# Minibinder design against a Heimdallarchaeum dual specificity phosphatase

The site on this Heimdallarchaeum dual specificity protein phosphatase family protein mixes aliphatic and aromatic side chains with charged and polar ones, across helices, a strand and loops. A binder must cover the nonpolar patches while accommodating the polar groups beside them. All structures and binding outcomes described here are computed predictions, not measurements.

Target sequence: MVVNFSWLIENEIAGSAFPHLKSDIDFYYSQGIRAMVTLTASKPQFMDRIEQLNINHLHLPIIDFSVPHDKDIYTYLNFIEQNLPKNPVLVHCYAGIGRTGTMLALYLVWFKNLSGEDAINYVRHIRNPSIETLEQEDLVLSFANNINYHREAYKKYFN

Starting binder, 65 residues: MSRFREATSSALLAFFEENAGKSEDEAWKLFQAEFGPNSSLSRKDFLEILRVVRRIREQSSRSDQ

Co-folded model of the target and the binder:
């Protein structure tokens, strides 16, 4: 069983710690996960099992305790758009707390139109603990406060 | 022995999803009865999350149509 697994939104998007075991991948599949985002420097060891189960995979390394760059955010959001609602998404880093929590909050801002404050509050209470640093918190708040800029930049990036 | 449910991530999500349709006062009363001292959520924070859950549910219903 994978550590720190829980849905942020049932059957839509979830977070967890790093999947160290082949059985962790099988657990994701059993929960309905069909797409994965890996935020650590290294991919999971069991990429062959991920491929065998037809789980779509995005490797998007973010330095521990740090934040994504804008292009990383847009790549992440595009991957989710290509997968939901058909393919429920799992986002993980090492502990499933800081980087994972940050990306889950960005999901809520972008796809659910939440303010940054509401997104952070929701992620922190539903998946306690989440979002470790002031830099991560500020990134979510800034992204939400500049949402119109980011929507236009997203369109240009994928144009 | 505690008669209150542990406030795990899955328990909290299930509670909010099951009770999003209830009045704020009724949902809060049920929350306290179910989790009691096992949750540190204030009424203010509880209501903020409930309202977010309601918004998410309403948006998901529209997108399914």
């Amino acid at each position: 069983m994978v550590v720190n697994f829980s849905w942020l939104i049932e059957n839509e998007i979830a977070g967890s710690a790093f999947p160290h075991l082949k059985s962790d991948i099988d657990f994701y599949y059993s929960q309905g996960i069909r797409a994965m985002v890996t935020l650590t420097a290294s991919k999971p060891q069991f990429m062959d099992r991920i491929e065998q189960l037809n789980i779509n995979h995005l490797h998007l390394p973010i330095i521990d305790f740090s934040v994504p760059h804008d292009k990383d955010i847009y790549t992440y959001l595009n991957f989710i758009e290509q997968n939901l609602p058909k393919n429920p998404v799992l986002v993980h880093c090492y502990a499933g707390i800081g980087r994972t929590g940050t990306m889950l909050a960005l999901y809520l801002v972008w796809f659910k139109n939440l303010s940054g404050e509401d997104a952070i509050n929701y992620v922190r209470h539903i998946r306690n603990p989440s979002i470790e640093t002031l830099e991560q918190e500020d990134l979510v708040l800034s992204f939400a406060n500049n949402i119109n800029y980011h929507r236009e930049a997203y369109k240009k990036y994928f144009n | 022995m505690s008669r209150f449910r542990e406030a795990t991530s899955s328990a909290l999500l299930a509670f909010f999803e099951e009770n999003a349709g209830k009045s704020e006062d009724e949902a809060w009363k049920l929350f306290q009865a179910e989790f009691g001292p096992n949750s540190s959520l204030s009424r203010k924070d509880f209501l903020e999350i409930l309202r977010v859950v309601r918004r998410i549910r309403e948006q998901s219903s529209r997108s399914d149509q």

Each trial makes one replacement in the binder and is compared with the parent sequence, the best design up to that point.

Trial 1. Changing leucine 13 to phenylalanine is expected to hurt badly. In the binder's first helix, Leu13 rests against target Trp7 and Leu8, whereas the variant cannot be placed reliably on the target. A rigid aromatic ring may not fit where the leucine does.

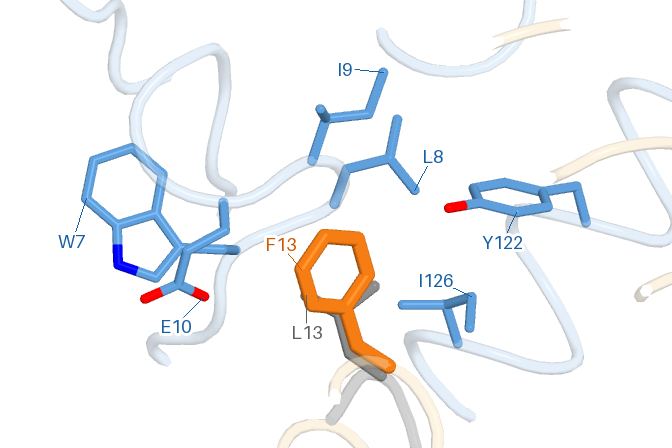
Leucine 13 to phenylalanine near target Trp7, Leu8 and Ile126, with the old side chain gray, the new one orange and target residues blue. Each close-up shows one of several predicted models, with close polar atoms joined by dashes; the text goes by what most predictions agree on, which may be fewer bonds.

Trial 2. Phenylalanine 16 to methionine gives a predicted loss. The ring, also in the first helix, lies against target Ile126; with methionine, the binder's position is uncertain. A flexible chain may support this contact, or the binder's fold, less well.

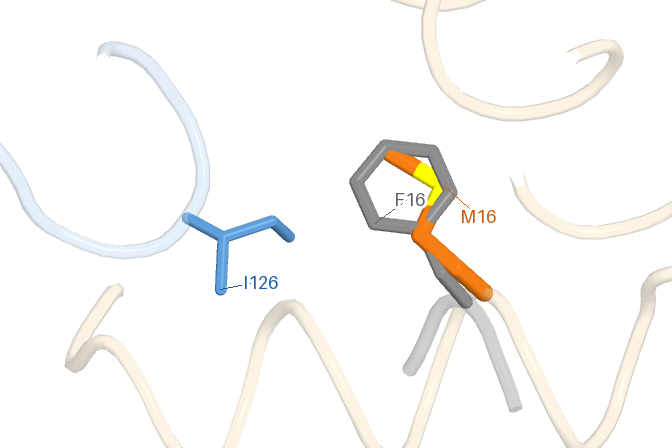
Phenylalanine 16 to methionine beside target Ile126.

Trial 3. With arginine 55 to lysine, predicted binding is greatly improved. Both side chains, in the binder's third helix, hydrogen-bond to the backbone of target Asn113 and lie against Leu114, so the contacts do not explain the gain. Lys55 enters the parent sequence.

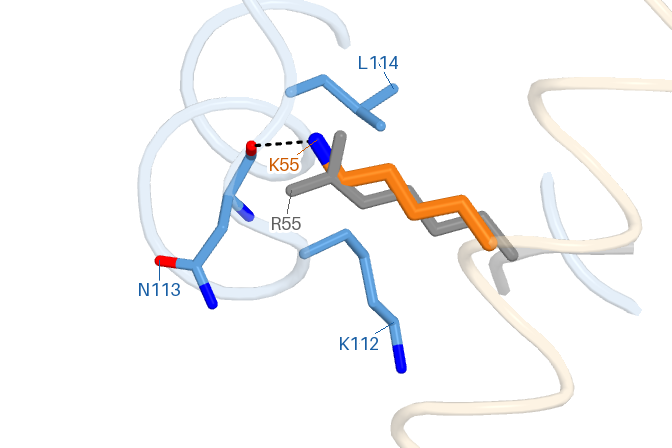
Arginine 55 to lysine near target Lys112, Asn113 and Leu114.

Trial 4. Isoleucine 49 to valine is expected to help. The smaller third-helix residue keeps the contacts with target Tyr122 and His125, while binder Phe16 regains contact with target Ile126 and binder Val53 meets Tyr122. Removing one carbon may let these neighbors settle closer. Val49 is carried forward.

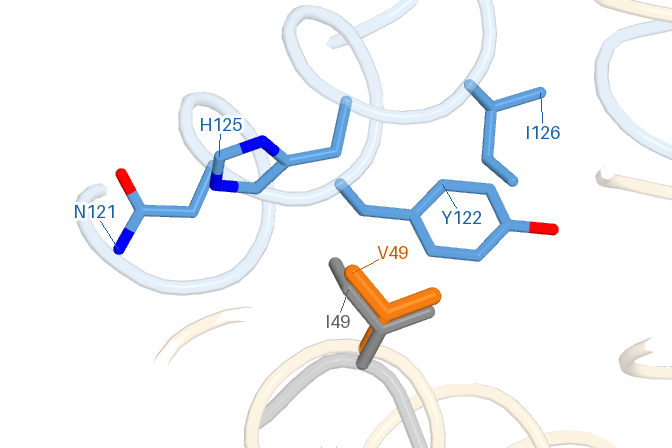
Isoleucine 49 to valine beside target Tyr122 and His125.

Trial 5. Isoleucine 56 to valine brings a large predicted loss. In the third helix, Ile56 reaches target Ile9 and Lys112, but valine reaches only Lys112. Binder Leu13 also loses contact with target Leu8. The shorter side chain probably leaves a nonpolar space underfilled.

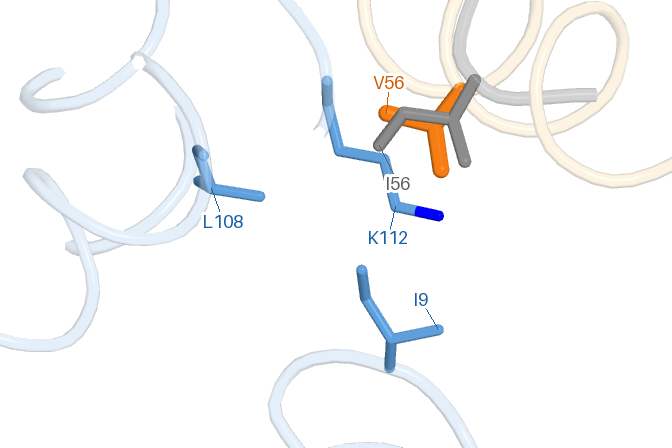
Isoleucine 56 to valine near target Ile9, Leu108 and Lys112.

Trial 6. For isoleucine 56 to threonine, predicted binding is sharply reduced. No dependable bound arrangement emerges to replace the one in which Ile56 meets target Ile9 and Lys112. Threonine is as short as valine and adds a hydroxyl, likely a poor match for these largely nonpolar surroundings.

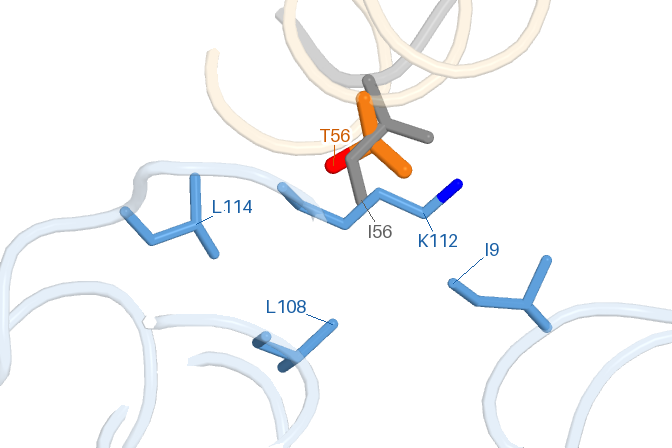
Isoleucine 56 to threonine, laid onto the parent's pose, near target Ile9, Leu108, Lys112 and Leu114.

Trial 7. Lysine 55 to glutamate is expected to hurt. The hydrogen bond to the backbone of target Asn113 disappears, and only a glancing contact with Leu114 remains. Unlike lysine or arginine, a carboxylate cannot donate a hydrogen bond to a backbone carbonyl, which may account for the loss.

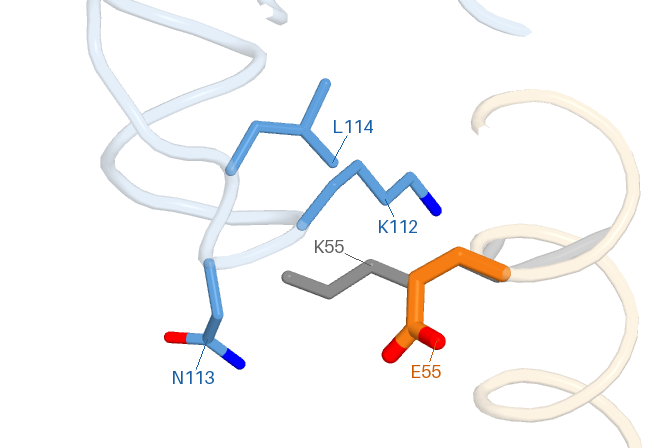
Lysine 55 to glutamate near target Lys112, Asn113 and Leu114.

Trial 8. Glutamate 17 to glutamine leaves predicted binding about the same. In the first helix, Glu17 sits near the like charge of target Glu10, which the neutral glutamine only brushes. Any repulsion here seems to cost little, and the parent sequence keeps Glu17.

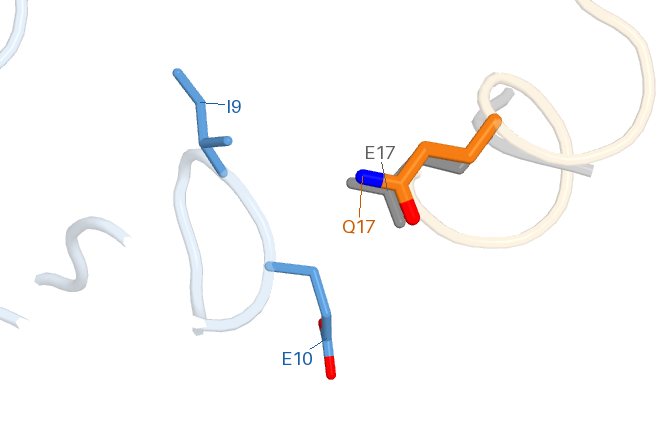
Glutamate 17 to glutamine near target Ile9 and Glu10.

Trial 9. A large predicted loss follows from leucine 12 to phenylalanine. Either first-helix side chain only grazes target His125 and Ile126, so the contacts offer no explanation. The ring might disturb the binder's own packing.

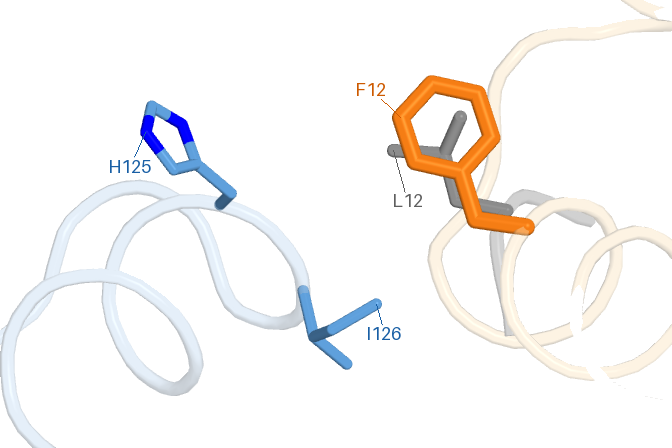
Leucine 12 to phenylalanine near target His125 and Ile126.

Trial 10. With serine 9 to proline, predicted binding is essentially unchanged. This first-helix position gives up a hydrogen bond to the backbone of target Ile126 and instead rests against target Ser6. The hydrogen bond appears replaceable, but with no gain the parent sequence keeps serine.

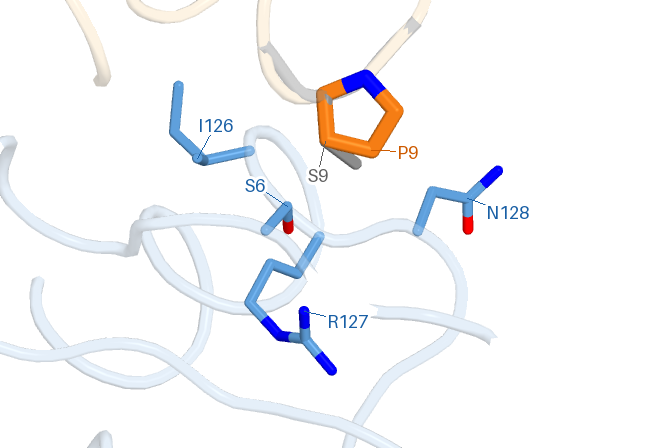
Serine 9 to proline near target Ser6, Ile126, Arg127 and Asn128.

Trial 11. Arginine 51 to tyrosine reduces predicted binding. This third-helix arginine has no persistent target contact, and tyrosine only skims target Asp118, while binder Phe16 loses its contact with target Ile126. Removing a positive charge near the aspartate may contribute.

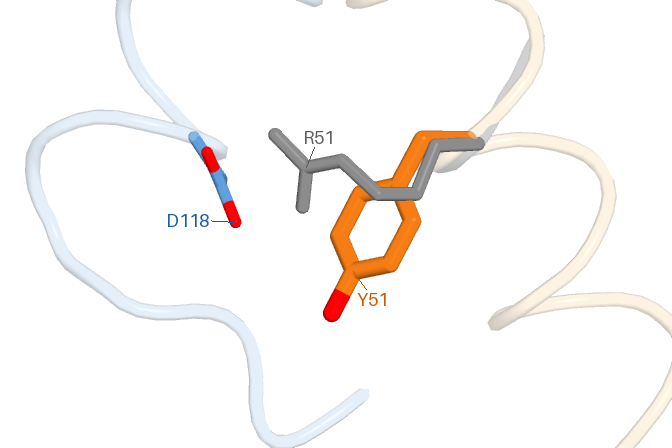
Arginine 51 to tyrosine near target Asp118.

Trial 12. Valine 53 to alanine gives a predicted gain. This third-helix position nearly lets go of target Tyr122, but binder Ile56 now meets Tyr122 and Leu114, and binder Gln59 hydrogen-bonds to target Asn113. Binder Phe16 and Asp45 lose their contacts with target Ile126 and His125, respectively, and binder Glu48 loses its hydrogen bond to target Asn121. The smaller residue may let the helix shift to seat its C-terminal part better. Ala53 joins the parent sequence.

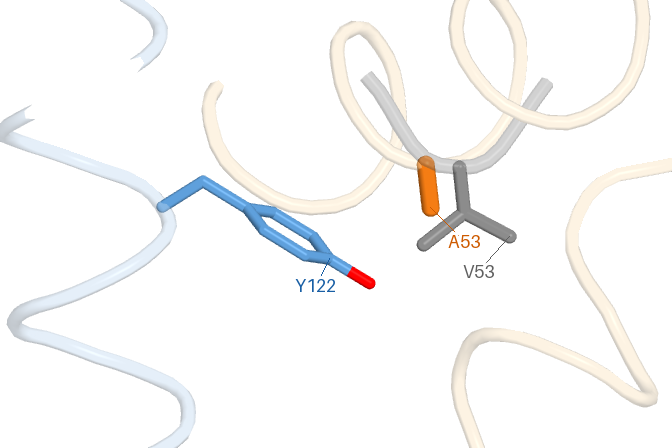
Valine 53 to alanine beside target Tyr122.

Trial 13. Serine 9 to proline, now alongside Ala53, makes no appreciable difference to predicted binding. Contact with target Ser6 again takes the place of the hydrogen bond to the target's Ile126 backbone. Ser9 stays.

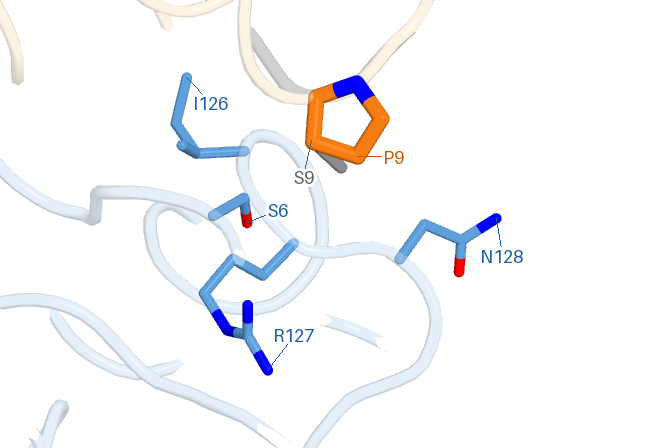
Serine 9 to proline near target Ser6, Ile126, Arg127 and Asn128.

Trial 14. Isoleucine 56 to tryptophan is expected to hurt severely. Ile56 now nestles among target Lys112, Leu114 and Tyr122, while the variant has no reliable placement. Taken with the valine and threonine results, this suggests a space that accepts only a narrow range of sizes.

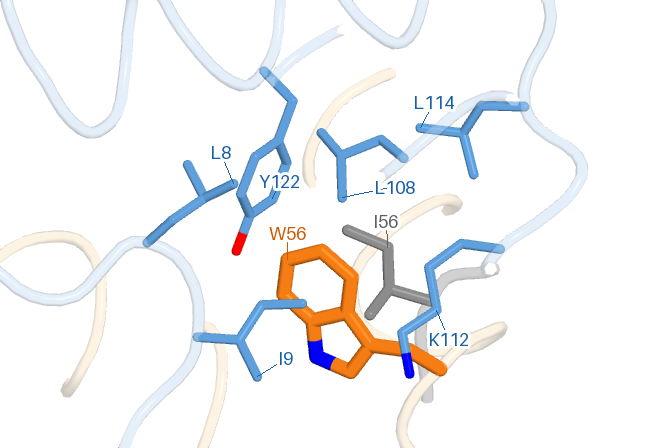
Isoleucine 56 to tryptophan near target Ile9, Lys112, Leu114 and Tyr122.

Trial 15. For glutamate 48 to arginine, predicted binding is roughly level. Where the third-helix glutamate only brushes target Asn121, arginine lies against it and forms a salt bridge with target Asp118. However, binder Arg51 loses the salt bridge it makes with Asp118 in the current parent sequence. One pairing apparently just replaces another, and Glu48 stays.

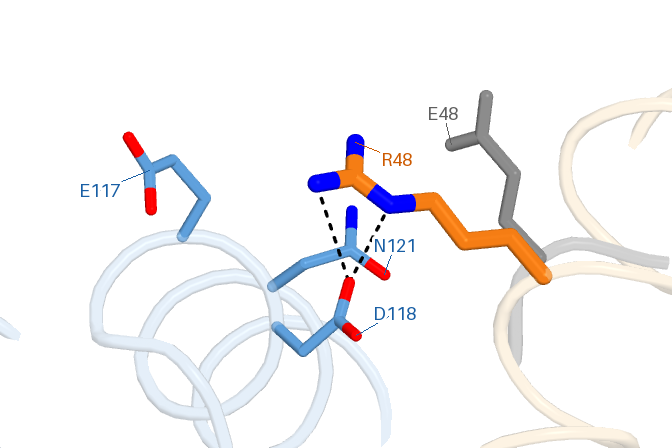
Glutamate 48 to arginine near target Glu117, Asp118 and Asn121.

Trial 16. Leucine 13 to tryptophan produces a large predicted loss. Leu13 is by now surrounded by target Trp7, Leu8, Ile9, Glu10 and Ile126; with tryptophan, the model cannot settle on a bound arrangement. As with phenylalanine, the ring is probably too bulky.

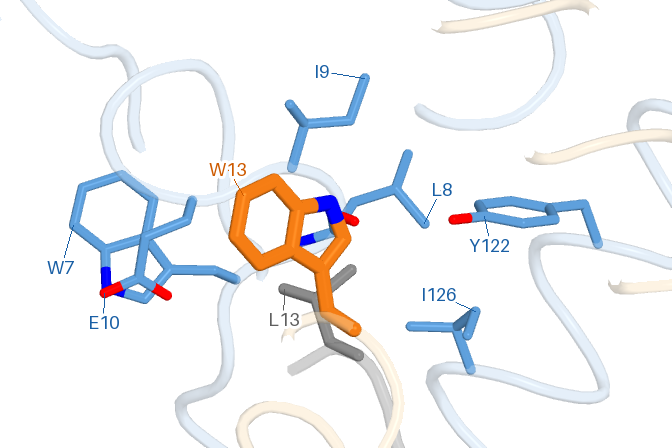
Leucine 13 to tryptophan among target Trp7, Leu8, Ile9, Glu10 and Ile126.

Trial 17. With serine 9 to threonine, predicted binding is greatly reduced. Like proline, threonine trades the hydrogen bond to target Ile126 for contact with Ser6, so that exchange alone cannot be the cause. Here binder Leu13 also loses contact with target Ile9, and binder loop residue Leu41 with target His125. The branched side chain may nudge the binder out of position.

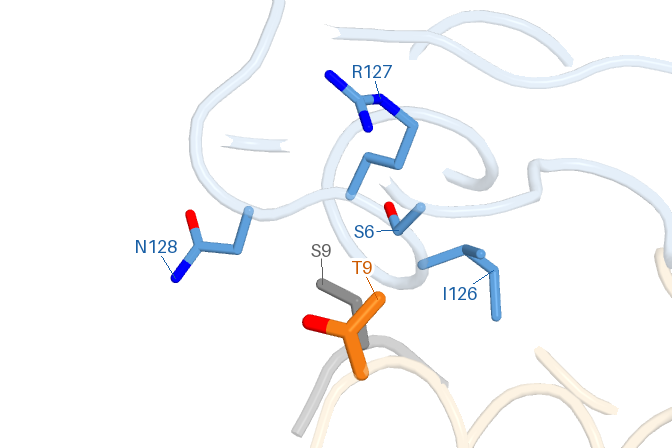
Serine 9 to threonine near target Ser6, Ile126, Arg127 and Asn128.

Trial 18. Isoleucine 56 to threonine, this time with Ala53 present, is expected to hurt greatly. Isoleucine contacts target Lys112, Leu114 and Tyr122, whereas the variant's placement is again uncertain. A short, polar residue seems no better suited to these neighbors than to the earlier ones.

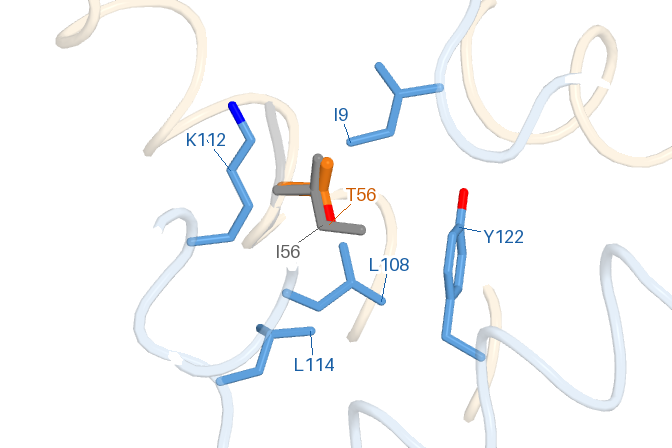
Isoleucine 56 to threonine, laid onto the parent's pose, near target Lys112, Leu114 and Tyr122.

The best design is the one from trial 12, combining arginine 55 to lysine, isoleucine 49 to valine and valine 53 to alanine. Its predicted binding is greatly improved over the start, and its interface is modelled with confidence.

Final binder: MSRFREATSSALLAFFEENAGKSEDEAWKLFQAEFGPNSSLSRKDFLEVLRVARKIREQSSRSDQ

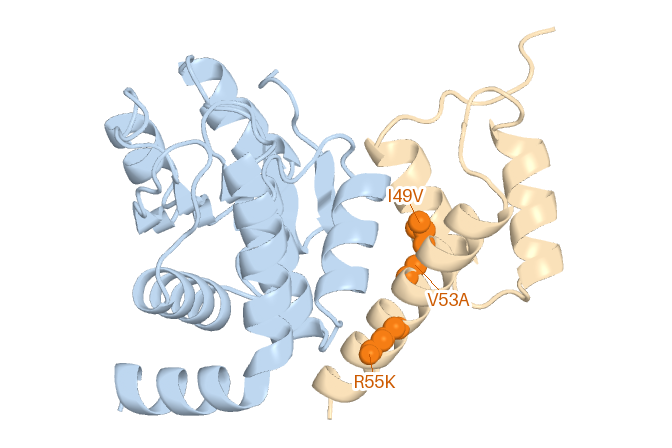
The whole final complex, with the target pale blue, the binder pale orange and the side chains that differ from the start as orange spheres.

For this target, the predictions favor closely fitted aliphatic side chains at two binder positions: Leu13 against target Trp7 through Glu10 and Ile126, and Ile56 against target Lys112, Leu114 and Tyr122. Along target Tyr122 and His125 they favor smaller residues, valine at binder position 49 and alanine at 53. Binder Leu41 and Val52 extend this nonpolar surface, though neither is varied here.

Among the polar contacts, the predictions prefer lysine at binder position 55, reaching the backbone of target Asn113, and arginine over tyrosine at 51, near target Asp118. Binder Gln59 and Ser60, also untested, hydrogen-bond to target Asn113 and Lys112. Proline at binder position 9, glutamine at 17 and arginine at 48 are tolerated without a predicted gain.

The binder replacements predicted to be worth avoiding are aromatic rings at 12 and 13, shorter, polar or much larger residues at 56, threonine at 9, methionine at 16 and glutamate at 55.